# Reading a minibinder interface on an archaeal PRC-barrel protein

The surface this binder covers is mostly β-strand, with hydrophobic side chains lying among glutamines, asparagines and arginines. It belongs to a PRC-barrel domain-containing protein from a Thermoplasmata archaeon.

Target: MPAFKMEDLRNKPVFDNNGVHVGEIILTQQDKKTKLVRIAQLQIDPNLKIKYPNINRSVISLDLNIVSVDPTTKKVSLVKTVEELSSFWK

Starting binder, a helical miniprotein of 75 residues: HNLPGGSESEYERILRKRRQVPILAEALRNILALEDGPLEDIMEDFREGLEERGVDPEVIAATLRRVQAEVDAAS

Co-folded model of the target and the binder:
Amino acid sequence: MPAFKMEDLRNKPVFDNNGVHVGEIILTQQDKKTKLVRIAQLQIDPNLKIKYPNINRSVISLDLNIVSVDPTTKKVSLVKTVEELSSFWK
Amino acid sequence: HNLPGGSESEYERILRKRRQVPILAEALRNILALEDGPLEDIMEDFREGLEERGVDPEVIAATLRRVQAEVDAAS
């Protein structure tokens, strides 16, 4: 389980592996003991749902195992593309 | 469009708030599907998270009421 602090993810825009804007993290919840994020809810960009009409969800529980935060820019990215993930967002 | 610092009519503010409720309700349903524990504790944690994000209290209340009604109907 990767270790993220709230400030790494809270309210951050999220991009896929090709740099496509996927959406925004609208909610984070942390483990009260470790202060690490255990839940992140990603609101999917409505424009993405137009481009990928098989995406029916508007908000998903983000799989933290596919999340990367650039240590310099703080950009939040996924290690997979929308194409690879879209069937899980049905 | 509903970005901070922009000029927003009363009509646009009402529409923005109405659009938020189903989105936030979907987030809470996702959390309920993942979490074990008392519903009240899960909803309280969710409420605190939205307060930290600066979500309007009216929207928070509407979201919790909507999801509570869905849970009650399913029991």

Every structure and binding effect here, however plausible, is computed rather than measured. Each mutant is made from the best design so far, the incumbent, and compared with it.

## The second helix and its surroundings

What do L50A and R53K do in the binder's second helix?

Prediction: binding is about unchanged. Ala50 scarcely reaches target Leu27, where Leu50 rested. Lys53 keeps the arginine's contacts with target Asn11 and Ile26 but loses its salt bridge to Glu24. The starting design remains the incumbent.

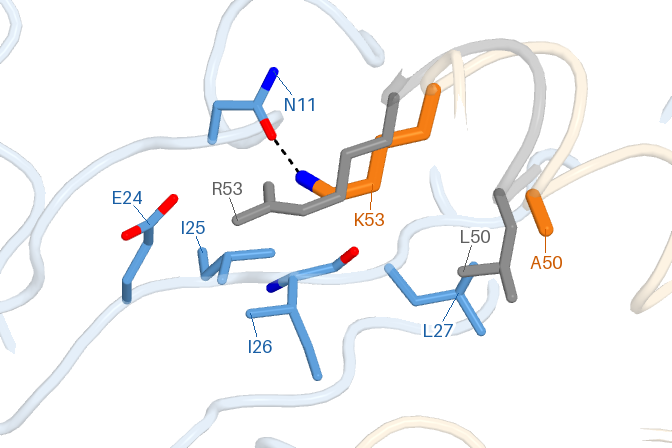
R53K and L50A near target Asn11, Glu24, Ile26 and Leu27, with old side chains gray, new ones orange and the target's blue. In every panel, a dashed line is a polar contact in that particular model; the discussion ignores those that don't recur across predictions.

How do I31V, in the first helix, and E35R, in the following loop, fare?

Prediction: affinity decreases. Val31 keeps target Gln41 but trades Ile39 for Gln29. Arg35 loses the glutamate's hold on target Ile39 and Arg38, whose positive charge may now repel it. Either edit could be responsible.

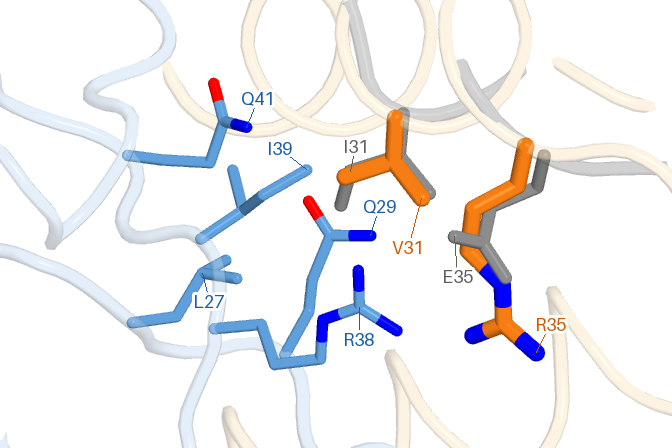
I31V and E35R near target Gln29, Arg38, Ile39 and Gln41.

What about S9E in a loop, with T63V in the third helix?

Prediction: the pair is harmless but brings no gain. Neither position makes lasting contact with the target, before or after.

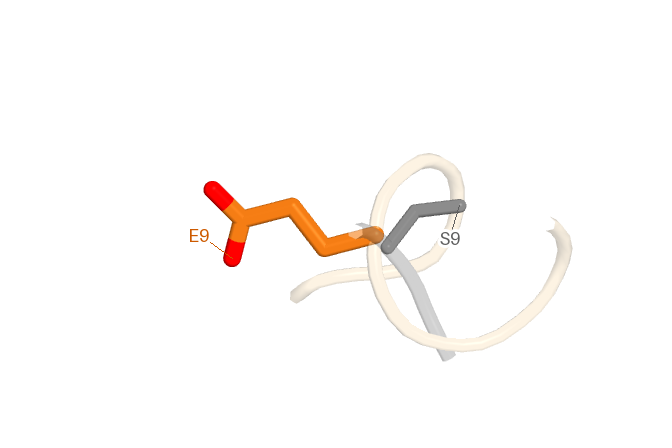
S9E, with no target residue close enough to draw.

## The first helix and neighboring positions

What follows from I23N with E35M?

Prediction: binding is greatly reduced. Asn23 still lies against target Gln43 and Val59, adding a hydrogen bond to Gln43. Met35 keeps target Ile39 but cannot pair with Arg38. The new bond apparently cannot offset lost hydrophobic surface, lost charge, or both.

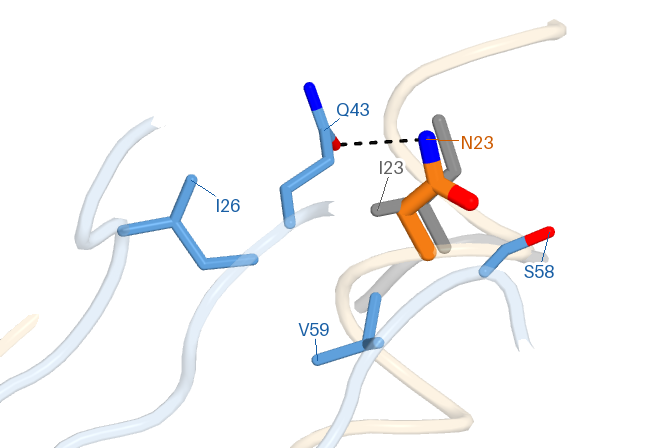
I23N near target Gln43, Ser58 and Val59.

How does E26M fare?

Prediction: affinity decreases sharply. Binder Glu26 forms a salt bridge with target Arg57 and hydrogen-bonds to the backbone of Ser58 and Val59. Methionine lacks the carboxylate for this, which may be why the mutant cannot be placed reliably on the target.

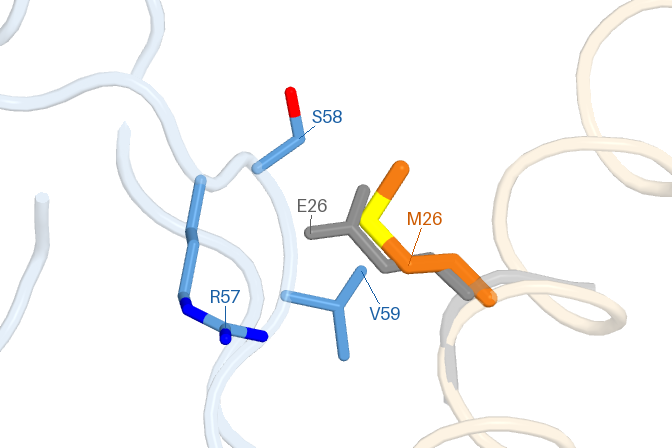
E26M near target Arg57, Ser58 and Val59.

What does N30D do, one helical turn along?

Prediction: it is very harmful. Binder Asn30 hydrogen-bonds to target Gln41, Arg57 and the Val59 backbone. Asp30 forms a salt bridge with Arg57 and bonds to Ser61, but gives up Gln41 and Val59. An amide can donate hydrogen bonds as well as accept them, and this site seems to favor that versatility.

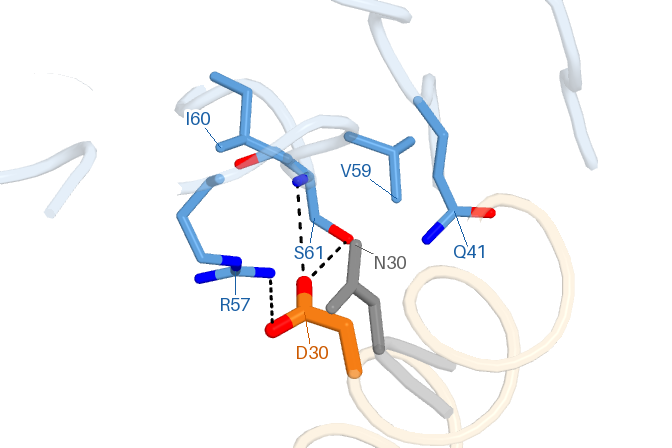
N30D near target Gln41, Arg57, Val59 and Ser61.

## Around target Leu27 and the adjoining surface

What happens with F46E in the second helix?

Prediction: binding is greatly reduced. Binder Phe46 rests on target Leu27, and with glutamate the model finds no dependable binding arrangement. Losing a large hydrophobic ring is the likely cause.

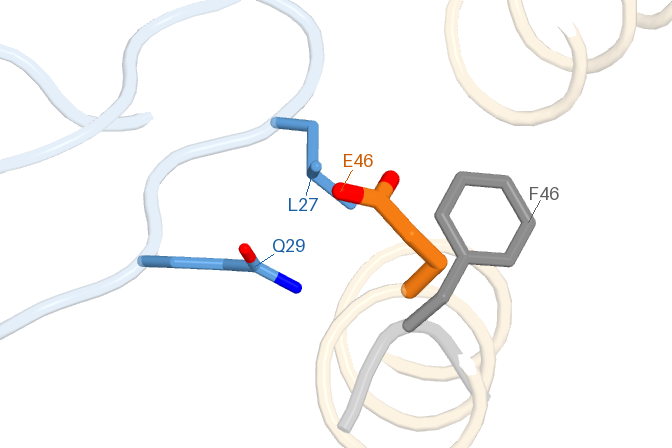
F46E, laid onto the earlier design's pose, near target Leu27 and Gln29.

How does L50A fare with R53Q?

Prediction: affinity increases, and this mutant becomes the incumbent. Ala50 again only grazes target Leu27. Gln53 gives up the Glu24 salt bridge but nestles among target Arg10, Asn11, Ile26 and Leu27, hydrogen-bonding to Asn11, Thr28 and the backbone of Ile25 and Thr28. Binder Glu48 now pairs with target Lys32, and binder Glu52 reaches Met6 and Arg10.

The lysine mutant also carried Ala50, so glutamine accounts for the difference between them. Whether Ala50 helps by making room is unresolved.

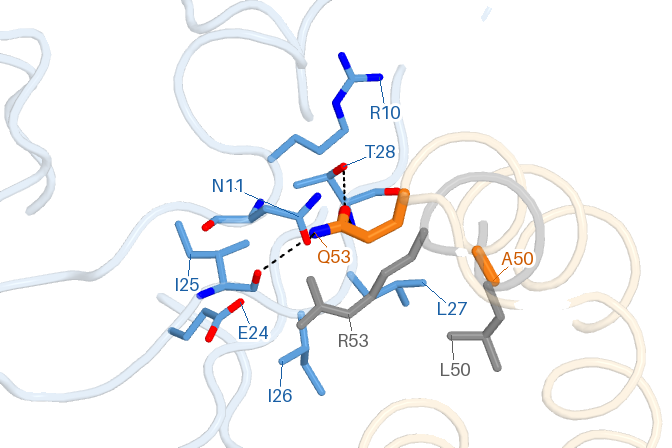
R53Q and L50A near target Arg10, Asn11, Ile25, Ile26, Leu27 and Thr28.

What does N30W do in the first helix?

Prediction: it underperforms badly in silico. Trp30 leans on target Arg57 and keeps a bond to the Val59 backbone, but the hydrogen bonds to Gln41 and Arg57 vanish. Like aspartate, it seems unable to reproduce asparagine's network.

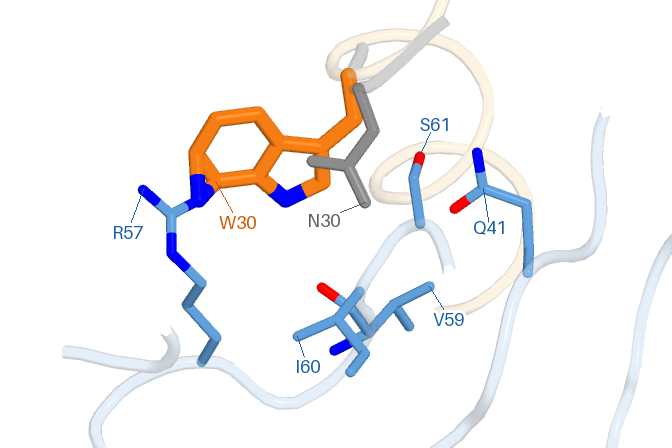
N30W near target Gln41, Arg57 and Val59.

And I23F?

Prediction: binding is essentially unchanged, so the incumbent stays. Phe23 extends from target Gln43 to Ser58 and Val59, while binder Ile31 slips off Ile39 and Gln41. Gains and losses may cancel.

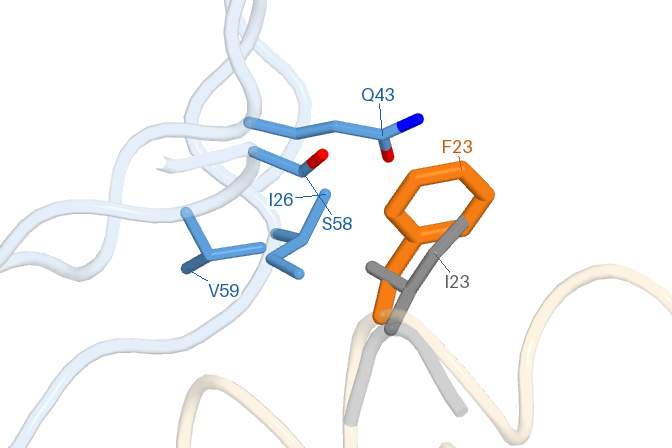
I23F near target Gln43, Ser58 and Val59.

What comes of Q53H?

Prediction: binding is improved, and His53 joins Ala50 in the new incumbent. Histidine keeps hydrogen bonds to target Asn11 and Thr28, bonds to the Ile26 backbone in place of Ile25's, and extends the packing to Ile25 and Thr28. Its flat, polar ring probably fills the site more snugly while still supplying hydrogen bonds.

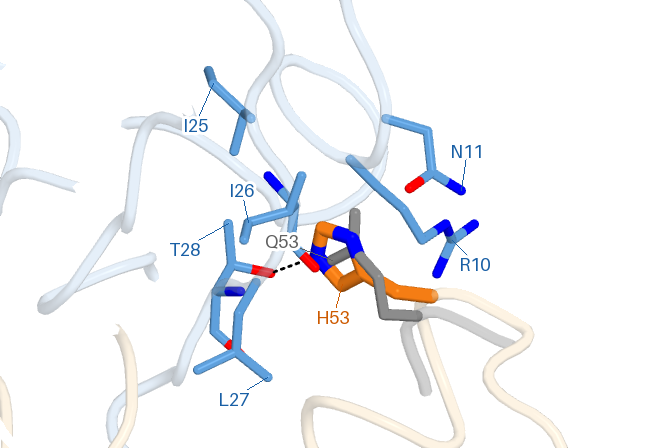
Q53H near target Arg10, Asn11, Ile25, Ile26, Leu27 and Thr28.

How do E35M and F46A fare together?

Prediction: affinity decreases steeply. Met35 loses the salt bridge to target Arg38 and only brushes Ile39, while Ala46 no longer covers Leu27. Both losses are plausible causes, and this mutant cannot separate them.

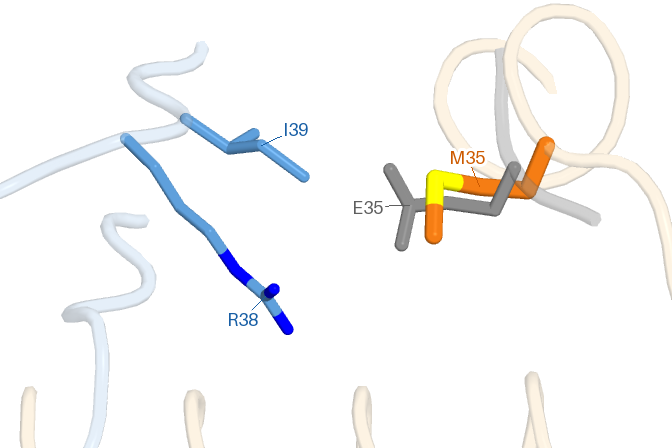
E35M near target Arg38 and Ile39.

What does H53V do?

Prediction: it is harmful. Val53 touches target Arg10 and Leu27 and keeps a backbone bond to Asn11. Its short, nonpolar side chain cannot hydrogen-bond and leaves Ile25, Ile26 and Thr28, which probably explains the decline.

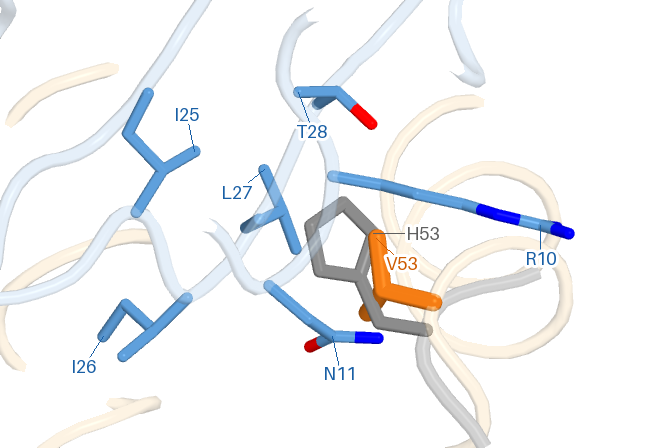
H53V near target Arg10, Asn11, Leu27 and Thr28.

And H53R, restoring the original residue?

Prediction: binding is reduced. Arg53 regains the salt bridge to target Glu24 and still reaches Asn11 and Ile26, but abandons Arg10, Ile25, Leu27 and Thr28. Like lysine, it appears too long to settle where glutamine and histidine sit.

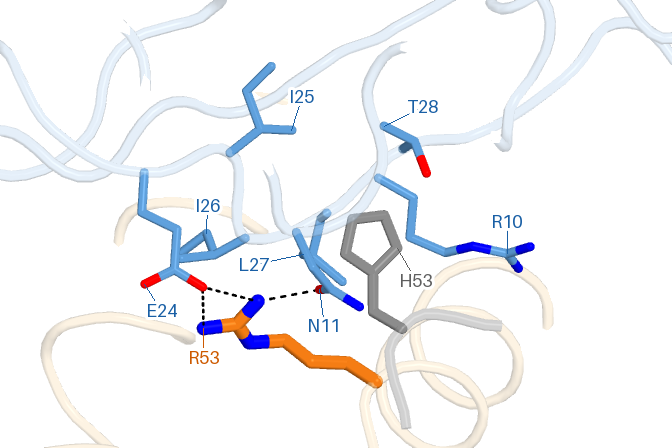
H53R near target Asn11, Glu24, Ile26 and Thr28.

What about I42V with E52Q, both in the second helix?

Prediction: the pair is harmless, and the incumbent stays. Either residue at binder position 42 only grazes target Gln29. Gln52 keeps Met6 and the backbone bond to Arg10, so the Arg10 salt bridge it loses looks dispensable.

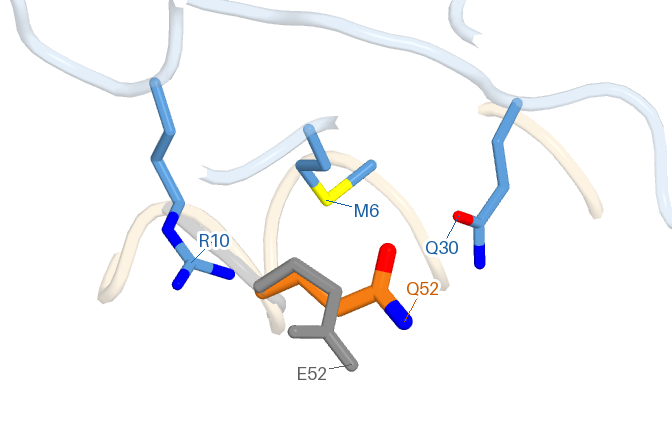
E52Q near target Met6 and Arg10.

## Along the first helix

How does I23T fare?

Prediction: it underperforms in silico. Thr23 still touches target Gln43, though binder Ile31 loses Ile39 and binder His53 packs less against Asn11. The local contacts explain little, but the asparagine and phenylalanine mutants also fit a preference for hydrophobic bulk here.

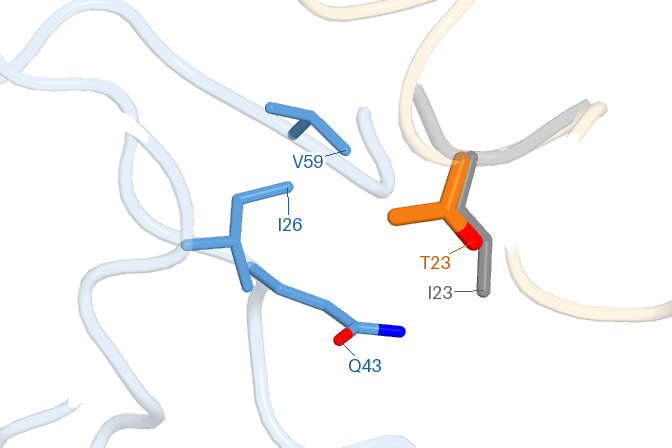
I23T near target Gln43 and Val59.

What follows from L24V with L34F?

Prediction: affinity decreases. These binder leucines only skim target Ile26 and Ser61, respectively, and their replacements make no lasting contact. Binder Ile31 also leaves target Ile39 and Gln41, so the edits may act indirectly, by shifting the helix.

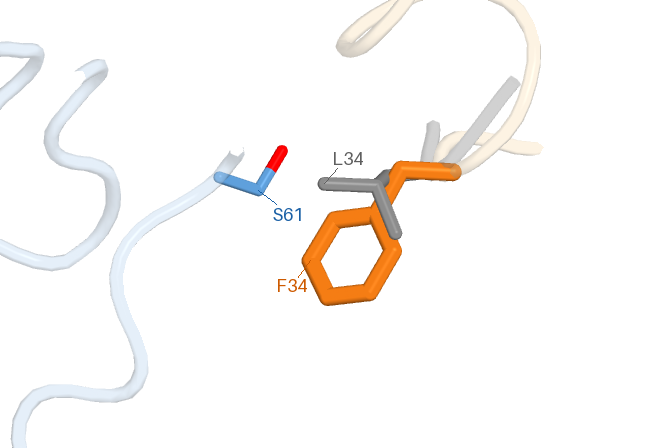
L34F near target Ser61.

What do H1M, at the binder's N-terminus, and I31M do?

Prediction: binding is about the same, and neither edit is kept. Position 1 stays clear of the target, while Met31 exchanges target Ile39 and Gln41 for Gln29. Binder Ala27 and Asp45 gain backbone hydrogen bonds to Gln41 and Gln29, perhaps offsetting the losses.

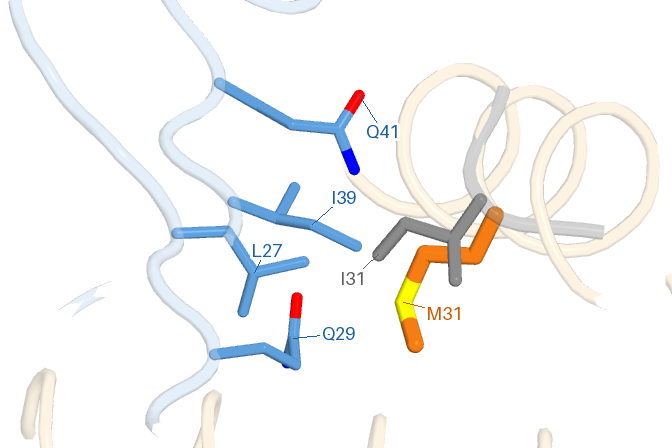
I31M near target Gln29, Ile39 and Gln41.

## What this target wants

The best design carries L50A and R53H and far outperforms the start in silico, with a confidently modelled interface.

Best binder: HNLPGGSESEYERILRKRRQVPILAEALRNILALEDGPLEDIMEDFREGAEEHGVDPEVIAATLRRVQAEVDAAS

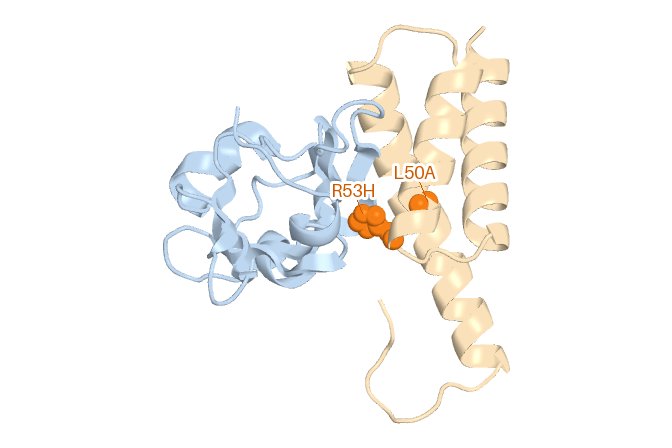
The whole final complex, with the target pale blue, the binder pale orange and the changed side chains as orange spheres.

At binder position 53, the predictions favor a medium-sized polar side chain that both packs and hydrogen-bonds between target Asn11 and Thr28. Alongside Ala50, histidine does best and glutamine next, while valine and the long, positive side chains do less well.

On the first helix, they favor Glu26 against the backbone of target Ser58 and Val59, Asn30 linking Gln41, Arg57 and Val59, and a sizeable hydrophobic residue at position 23. Phe46 is favored over target Leu27. Glu35 beside target Arg38 also looks worth keeping, though it is never edited alone. Binder positions 31 and 52 appear more forgiving.

The predictions argue against stripping hydrophobic bulk from positions 23 and 46, or trading a fitted hydrogen-bond network for a salt bridge or a larger nonpolar side chain.